Biochemist: The target is a RecQ-1-like helix-turn-helix domain-containing protein from Bacteroidota.

Target sequence: MKSIVNKSGQKVNIITNIDRKLPLEDIAKSQGKEIGELIKEIENIVASGTKINIDYHLNNILDEDTQQEIYDYFLEDAESDDISAAYDEFDGDFSEEELRLMKIKFMSEMAN

Starting minibinder: SEERLKALFRQVFEARIAQLKREIAEAPPADQPKLRAKLAKFEARLAEVNSPGFDPEETPFEYLQALLLLRLERRRAAQ

Co-folded model of the target and the binder:
């Protein structure tokens, strides 16, 4: 039970801080995590059905046309949600971290 | 219901195939390989929907894609 309670409180904290638009780097630091670890936890939260809006972070790191190109891949081209398949599709032009953030955006629009 | 899910997949994939065929008809030669590969993917998806063993509840990622395409189309129609 201890780990389950800790996960629930951690998830609520992550969701709340993202709603307040705190930098993802700062949220990760406050939880003692690398940013890649935080991003994977956000992915897990969205996969369980919770909507999370990370547009404020995405808009700082990828221009609108690039976001649309990656979003369209997940919407129309992807045969799975595998990040390595996405990375190979784009010939390494985008990092796995960037692609995972876009997957989070894509999946979050279907939450609920 | 299963029939409704199949109809949803069919509707979405047929619409995308028709759109891709129009794009291919007007696309420059440099774009043809990518467009034709995408067309082949959607034709394969449609053939799978029409196959005797297709179970729409066992294709969660394709279901997500179909629902998102429908939601985007409804948003455009409402604007």
């Amino acid at each position: 039970m201890k780990s389950i309670v800790n996960k629930s409180g951690q998830k609520v904290n992550i969701i709340t801080n993202i709603d307040r638009k705190l930098p993802l780097e700062d949220i990760a630091k406050s939880q003692g995590k690398e940013i890649g670890e935080l991003i994977k936890e956000i992915e897990n939260i969205v996969a369980s059905g919770t909507k999370i809006n990370i547009d404020y972070h995405l808009n700082n790191i990828l221009d609108e046309d690039t976001q649309q190109e990656i979003y369209d891949y997940f919407l129309e081209d992807a045969e799975s949600d595998d990040i390595s398949a996405a990375y190979d599709e784009f010939d390494g032009d985008f990092s796995e971290e960037e692609l995972r953030l876009m997957k989070i955006k894509f999946m979050s629009e279907m939450a609920n | 219901s299963e029939e409704r899910l199949k109809a949803l997949f069919r509707q979405v994939f047929e619409a995308r195939i028709a759109q891709l065929k129009r794009e291919i008809a007007e696309a420059p030669p440099a774009d043809q390989p990518k467009l034709r590969a995408k067309l082949a993917k959607f034709e394969a998806r449609l053939a799978e929907v029409n196959s005797p063993g297709f179970d729409p509840e066992e294709t969660p990622f394709e279901y997500l894609q179909a629902l998102l395409l429908l939601r985007l189309e409804r948003r455009r129609a409402a604007q």

Structural biologist: All structures and outcomes here are computed, not measured, and each effect is judged at the predicted interface.

Biochemist: Would Lys41→Glu/Arg71→Leu in the binder count as affinity-maturing?

Structural biologist: No, predicted affinity erodes. The swaps reverse a charge on helix 2 and remove one from helix 3. Neither design docks reliably, so contacts cannot say why.

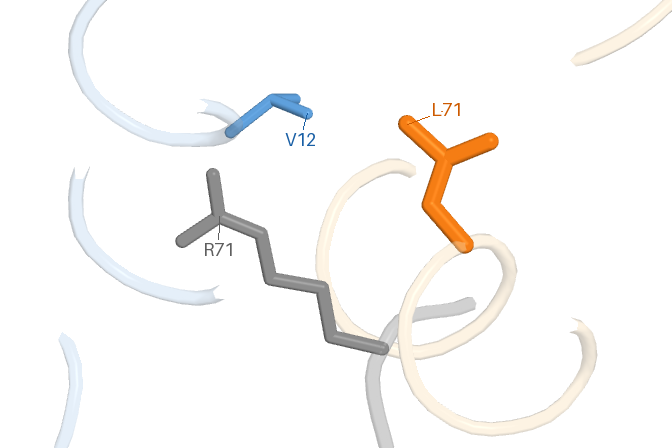
Arg71→Leu near target Val12, with the parent overlaid on the new pose, the old side chain gray, the new one orange and target residues blue. These views use one predicted model apiece and draw its polar contacts as dashes; some don't hold up in repeat predictions, and the text doesn't count them.

Biochemist: Would Arg16→Lys/Arg45→Thr/Leu68→Ala tighten or loosen the grip?

Structural biologist: Neither, the predictions suggest. Each helix gets one smaller side chain, and the binder's placement stays uncertain.

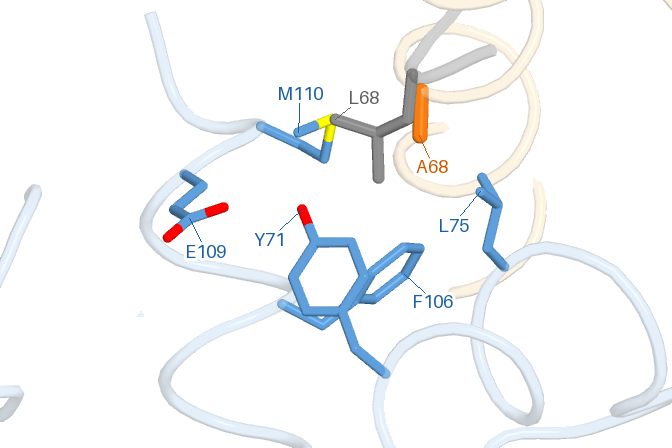
Leu68→Ala with target Leu75, Phe106 and Met110.

Biochemist: True or false: Arg16→Ile/Lys38→Leu/Phe61→His would favor binding.

Structural biologist: False; it is expected to disfavor binding. Helices 1 and 2 each lose a positive charge and helix 3 gets a more polar ring, with no trustworthy pose to explain the loss.

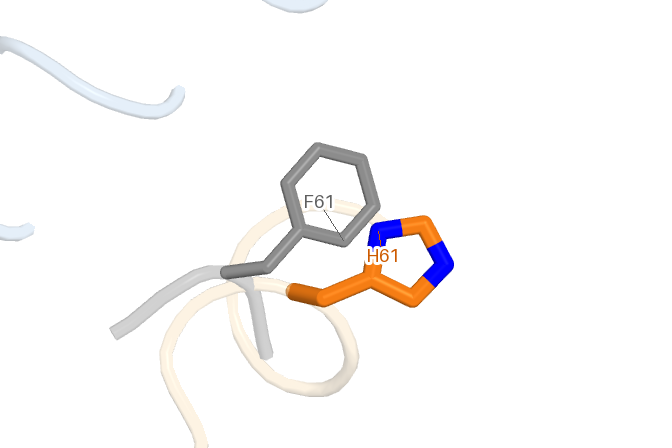
Phe61→His, parent overlaid on the new pose, with no target residue close enough to draw.

Biochemist: How does Phe42→Ile/Leu68→Phe/Leu72→Phe compare with the parent?

Structural biologist: Its predicted affinity falls short. Helix 2 loses a ring and helix 3 gains two, and docking remains unresolved.

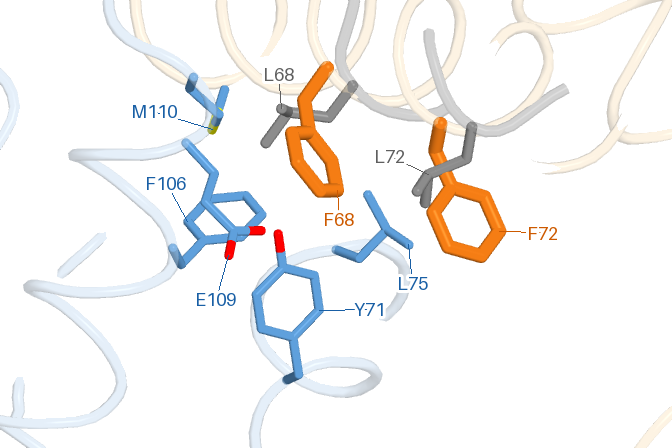
Leu68→Phe/Leu72→Phe with target Tyr71, Leu75 and Met110.

Biochemist: Would moving to Phe61→Gly/Gln65→Trp improve our hit?

Structural biologist: No, it is a predicted setback. Aromatic bulk shifts one turn along helix 3, again without dependable contacts to interpret.

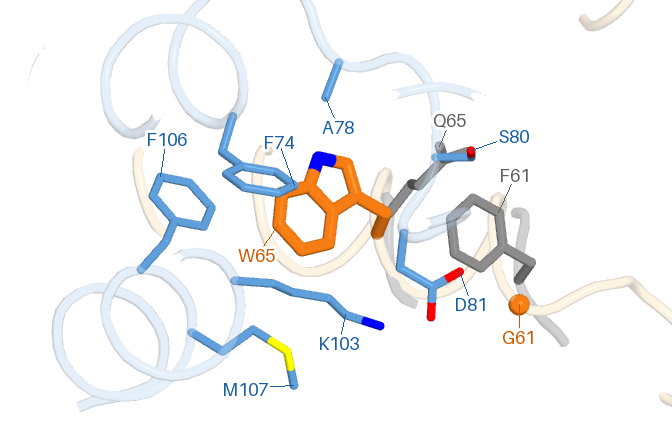
Phe61→Gly/Gln65→Trp, parent overlaid on the new pose, with target Phe74, Ala78 and Phe106.

Biochemist: Does Leu68→Phe/Leu69→Gly mature affinity?

Structural biologist: No, computed affinity drops, and the binder still finds no definite position. Both variants with Phe68 on helix 3 lose, though neither tests it alone.

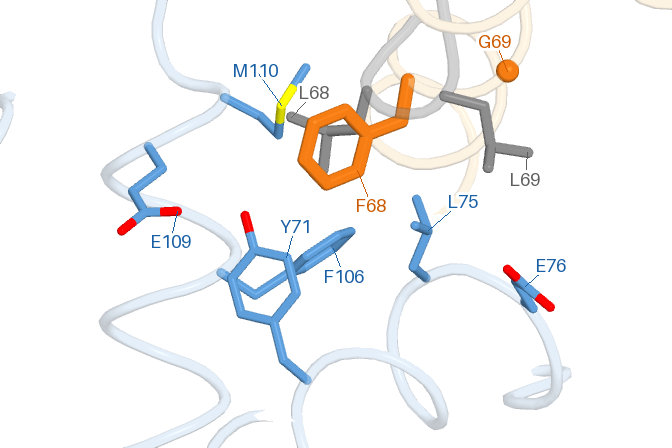
Leu68→Phe/Leu69→Gly with target Leu75, Glu76 and Met110.

Biochemist: Does Leu68→Gly/Arg71→Glu tighten or loosen the hold?

Structural biologist: It is predicted to tighten it, and this variant becomes the parent. A credible pose emerges, with Gly68 grazing target Leu75 and Met110, while Glu71 makes no lasting contact. Shedding the leucine may let helix 3 approach more closely, but alanine brought no gain in its variant, and the charge reversal could also matter.

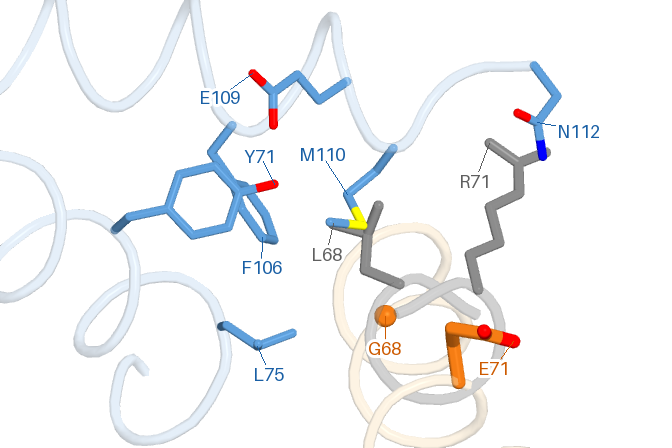
Leu68→Gly/Arg71→Glu with target Leu75, Phe106 and Met110.

Biochemist: True or false: Arg45→Lys/Leu72→Ile would favor binding.

Structural biologist: False; modelled binding is about unchanged, so the parent stays. On helix 2, Arg45 hydrogen-bonds to the backbone of target Ala78, which lysine only brushes. Ile72 still skims target Leu75 but leaves Glu76. Binder Lys38 gains a salt bridge to target Glu76 and Leu64 meets target Phe106, while Gln65 loses a backbone hydrogen bond, so the changes may cancel.

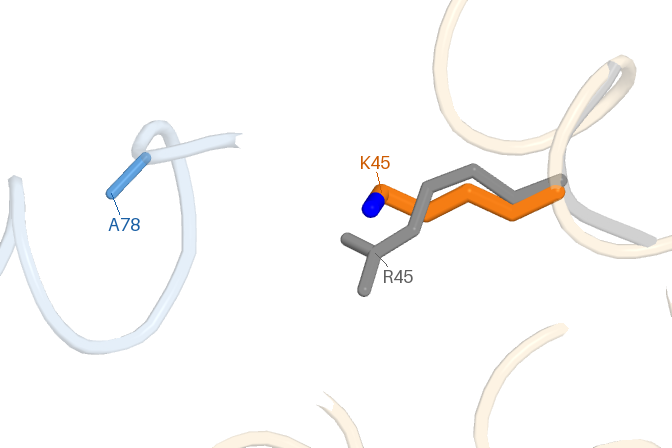
Arg45→Lys, parent overlaid on the new pose, with target Ala78.

Biochemist: How does Lys38→Arg/Ala44→Lys compare in affinity?

Structural biologist: It outperforms the parent in the predictions and replaces it. Arg38 keeps lysine's salt bridge to target Asp77 and now lies against Glu76. Binder Lys41 gains a hydrogen bond to the Asp77 backbone, though Gln65 loses its bond to target Leu75. Lys44 has no steady partner, but both swaps on helix 2 plausibly suit this acidic stretch.

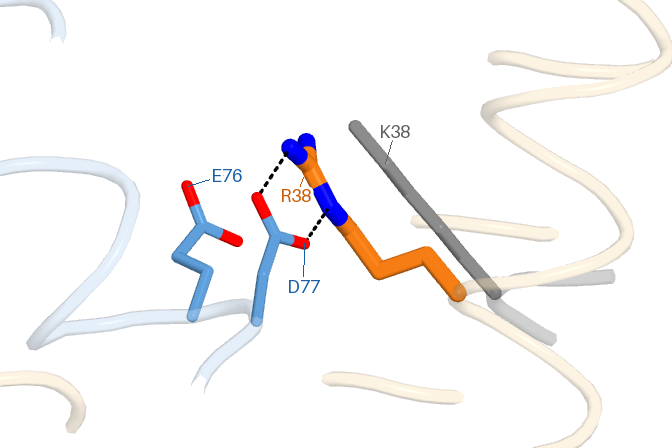
Lys38→Arg, parent overlaid on the new pose, with target Glu76 and Asp77.

Biochemist: Would Gln32→Arg/Phe61→Leu/Leu69→Asn improve our hit?

Structural biologist: No, the models show a setback. Binder Phe61 nestles among target Phe74, Ala78, Ser80, Asp81 and Phe106. Leucine reaches only Ala78, Glu79 and Ser80, abandoning both aromatic partners, which may be the cost. Asn69 adds a hydrogen bond to the backbone of target Leu75, and position 32 stays clear. Binder Arg16, Lys41 and Arg45 also lose polar contacts.

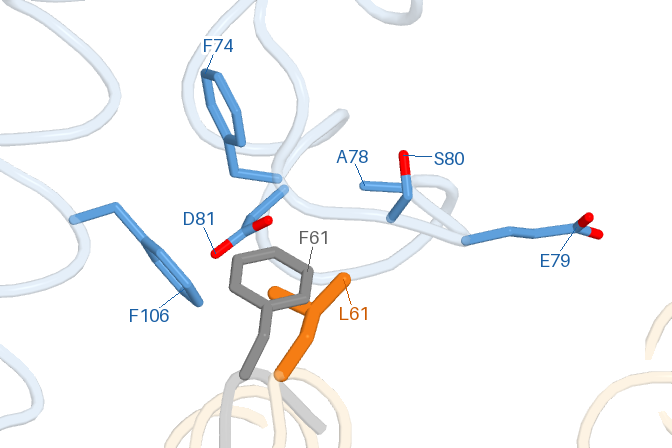
Phe61→Leu with target Phe74, Ala78, Ser80 and Phe106.

Biochemist: Is Arg38→Lys/Phe61→His/Leu64→Phe affinity-maturing?

Structural biologist: No, predicted affinity erodes sharply, and the pose becomes unreliable. The swaps alter the salt bridge to target Asp77, the ring against Phe74 and Phe106, and the leucine against Met107 and Met110. Polar histidine may suit that aromatic patch poorly, but no swap is isolated.

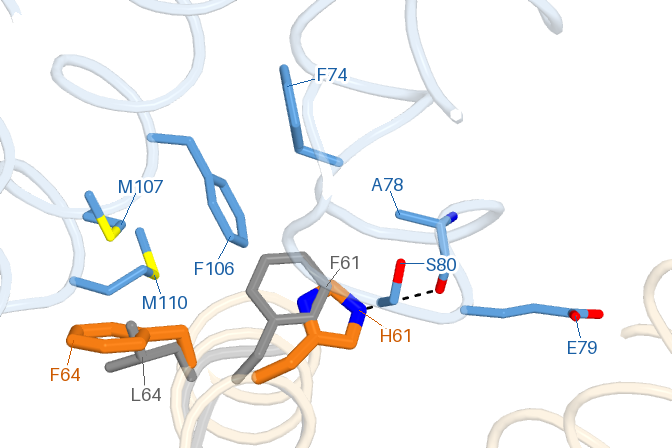
Phe61→His/Leu64→Phe with target Phe74, Phe106, Met107 and Met110.

Biochemist: Would Lys41→Met/Gly68→Met/Leu69→Val tighten or loosen the grip?

Structural biologist: Loosen it greatly, as modelled, leaving no dependable pose. Met41 cannot offer lysine's hydrogen bond to target Asp77, and Val69 shortens a side chain resting on target Leu75 and Glu76. Met68 restores bulk where glycine already touches the target, so crowding is plausible.

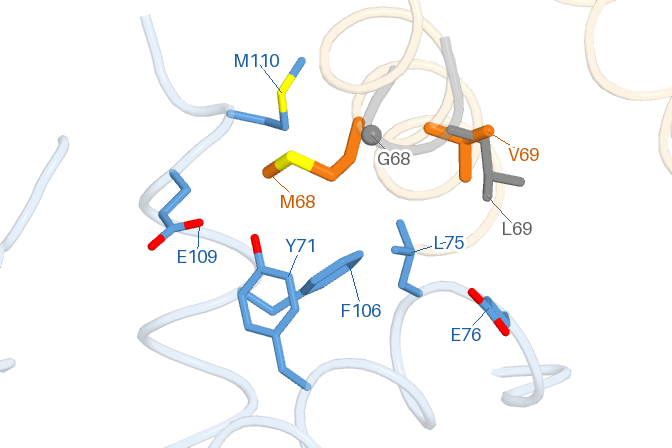
Gly68→Met/Leu69→Val with target Leu75, Glu76 and Met110.

Biochemist: True or false: Pro29→Gly/Leu69→Asn would favor binding.

Structural biologist: True in the predictions, making it the new parent. Position 29, on helix 2, is away from the interface. Asn69 keeps leucine's contact with target Leu75, and its amide adds a hydrogen bond to that backbone. Binder Arg38 gains a bond to the backbone of target Glu76, Lys41 shifts from Asp77 to Ala78, and Arg16 and Arg45 lose polar contacts. Asn69 made the same bond in the losing Leu61 variant, which suggests the trouble there lay with the other swaps.

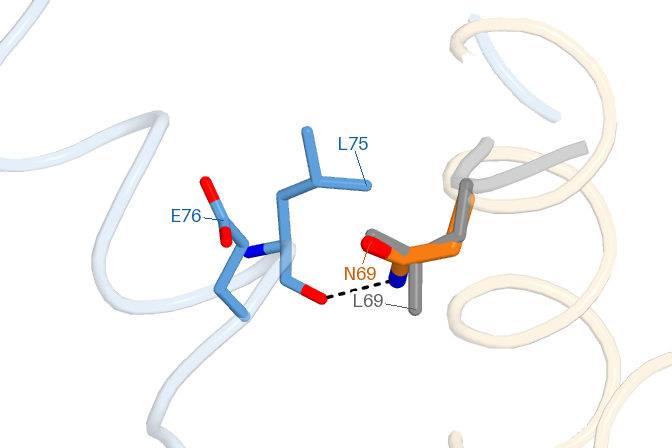
Leu69→Asn with target Leu75 and Glu76.

Biochemist: How does Ala30→Gly/Leu67→Arg compare with that parent?

Structural biologist: It falls far short in computed affinity. Leu67 on helix 3 only grazes target Met110, whereas arginine hydrogen-bonds to its backbone and to Asn112, so the contacts do not explain the loss. Gly30 has no target partner, though a second consecutive glycine might destabilize helix 2.

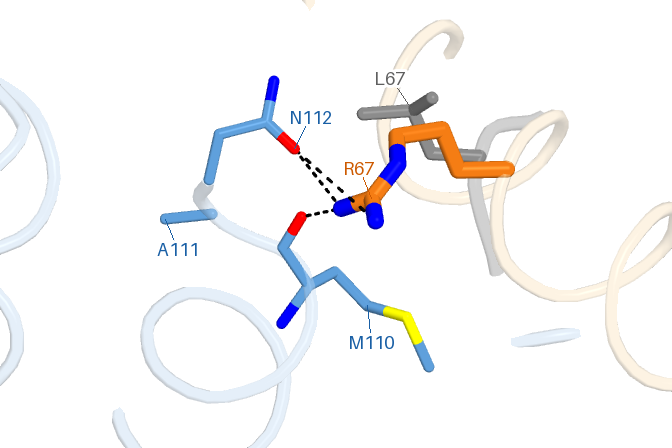
Leu67→Arg with target Met110, Ala111 and Asn112.

Biochemist: Would Pro33→Glu/Leu67→Arg/Leu70→His improve our hit?

Structural biologist: No, it is a large predicted setback, with no reliable docking. In the parent, neither Pro33 on helix 2 nor Leu70 on helix 3 holds the target, and Leu67 just brushes it, so the cause is unclear.

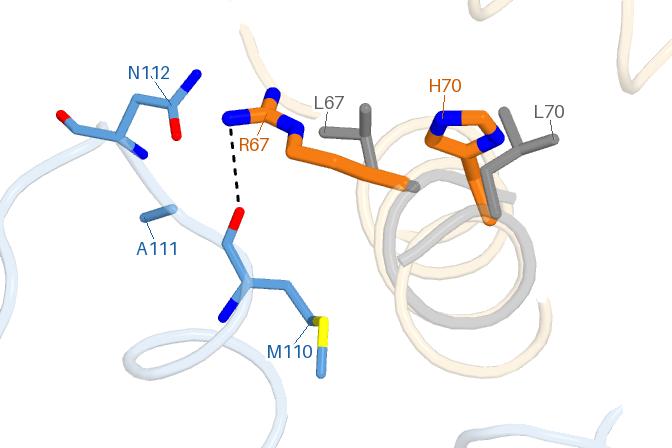
Leu67→Arg/Leu70→His with target Met110, Ala111 and Asn112.

Biochemist: Would Glu57→Arg/Leu64→Phe/Leu67→Arg mature affinity?

Structural biologist: Yes, predicted affinity matures, and the variant is kept. Phe64 retains leucine's contacts with target Met107 and Met110, trading Phe106 for Ala47 and Ala111. Arg67 again bonds to target Met110 and Asn112. In the binder's loop, Arg57 newly skims target Ser48, and Thr59 gains a backbone-to-backbone hydrogen bond with target Ala47. Binder Arg38 and Lys41 both switch to target Glu79. The larger ring may help extend the interface toward Ala47, but Phe64 and Arg67 each appear in heavy losses too, so the credit belongs to the combination.

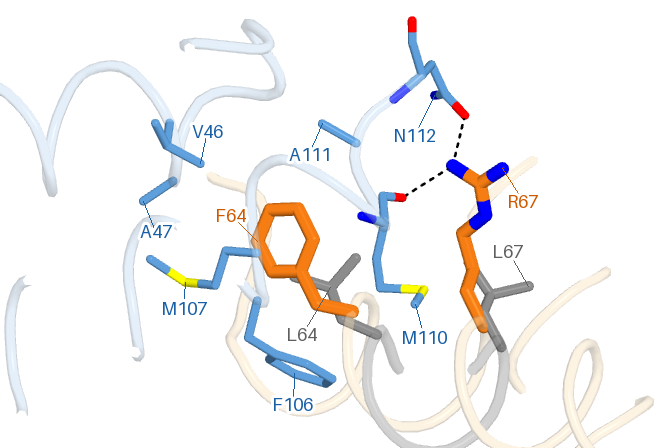
Leu64→Phe/Leu67→Arg with target Ala47, Met107, Met110 and Asn112.

Biochemist: Which design is best overall?

Structural biologist: That one, predicted to bind far better than the start and with a confident interface. It carries Pro29→Gly/Lys38→Arg/Ala44→Lys/Glu57→Arg/Leu64→Phe/Leu67→Arg/Leu68→Gly/Leu69→Asn/Arg71→Glu.

Final sequence: SEERLKALFRQVFEARIAQLKREIAEAPGADQPKLRARLAKFEKRLAEVNSPGFDPRETPFEYFQARGNLELERRRAAQ

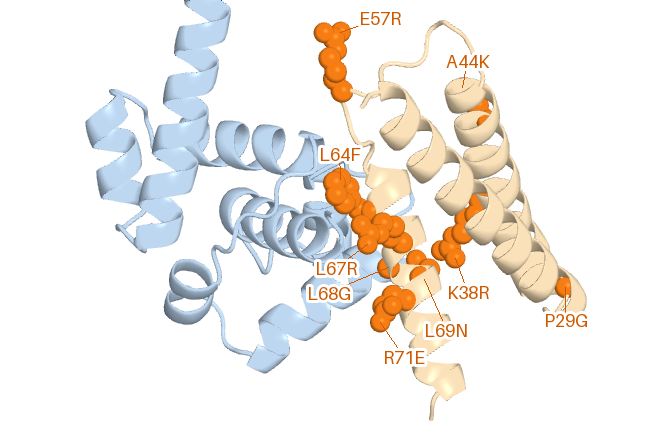
The final complex, with the target pale blue, the binder pale orange and side chains that differ from the start as orange spheres.

Biochemist: What does this target want from a binder?

Structural biologist: The predictions favor a hydrophobic center on helix 3: Phe61 against target Phe74, Phe106 and Met107, Phe64 against Ala47, Met107 and Met110, and glycine at 68. Around it they favor hydrogen-bond donors, with Gln65 and Asn69 reaching the target backbone at Phe74, Leu75 and Ala78, Tyr63 and Arg67 reaching Asn112, and Thr59 pairing with Ala47. On helix 2, positive Arg38 and Lys41 suit the target's acidic stretch from Glu76 to Glu79.

They argue against replacing Phe61, putting bulk at 68 or removing the positive charge at 38 or 41, though each warning rests on combined swaps. Nor do they reward added hydrogen bonds automatically: Arg67 makes the same ones in a heavy loss and in the best design.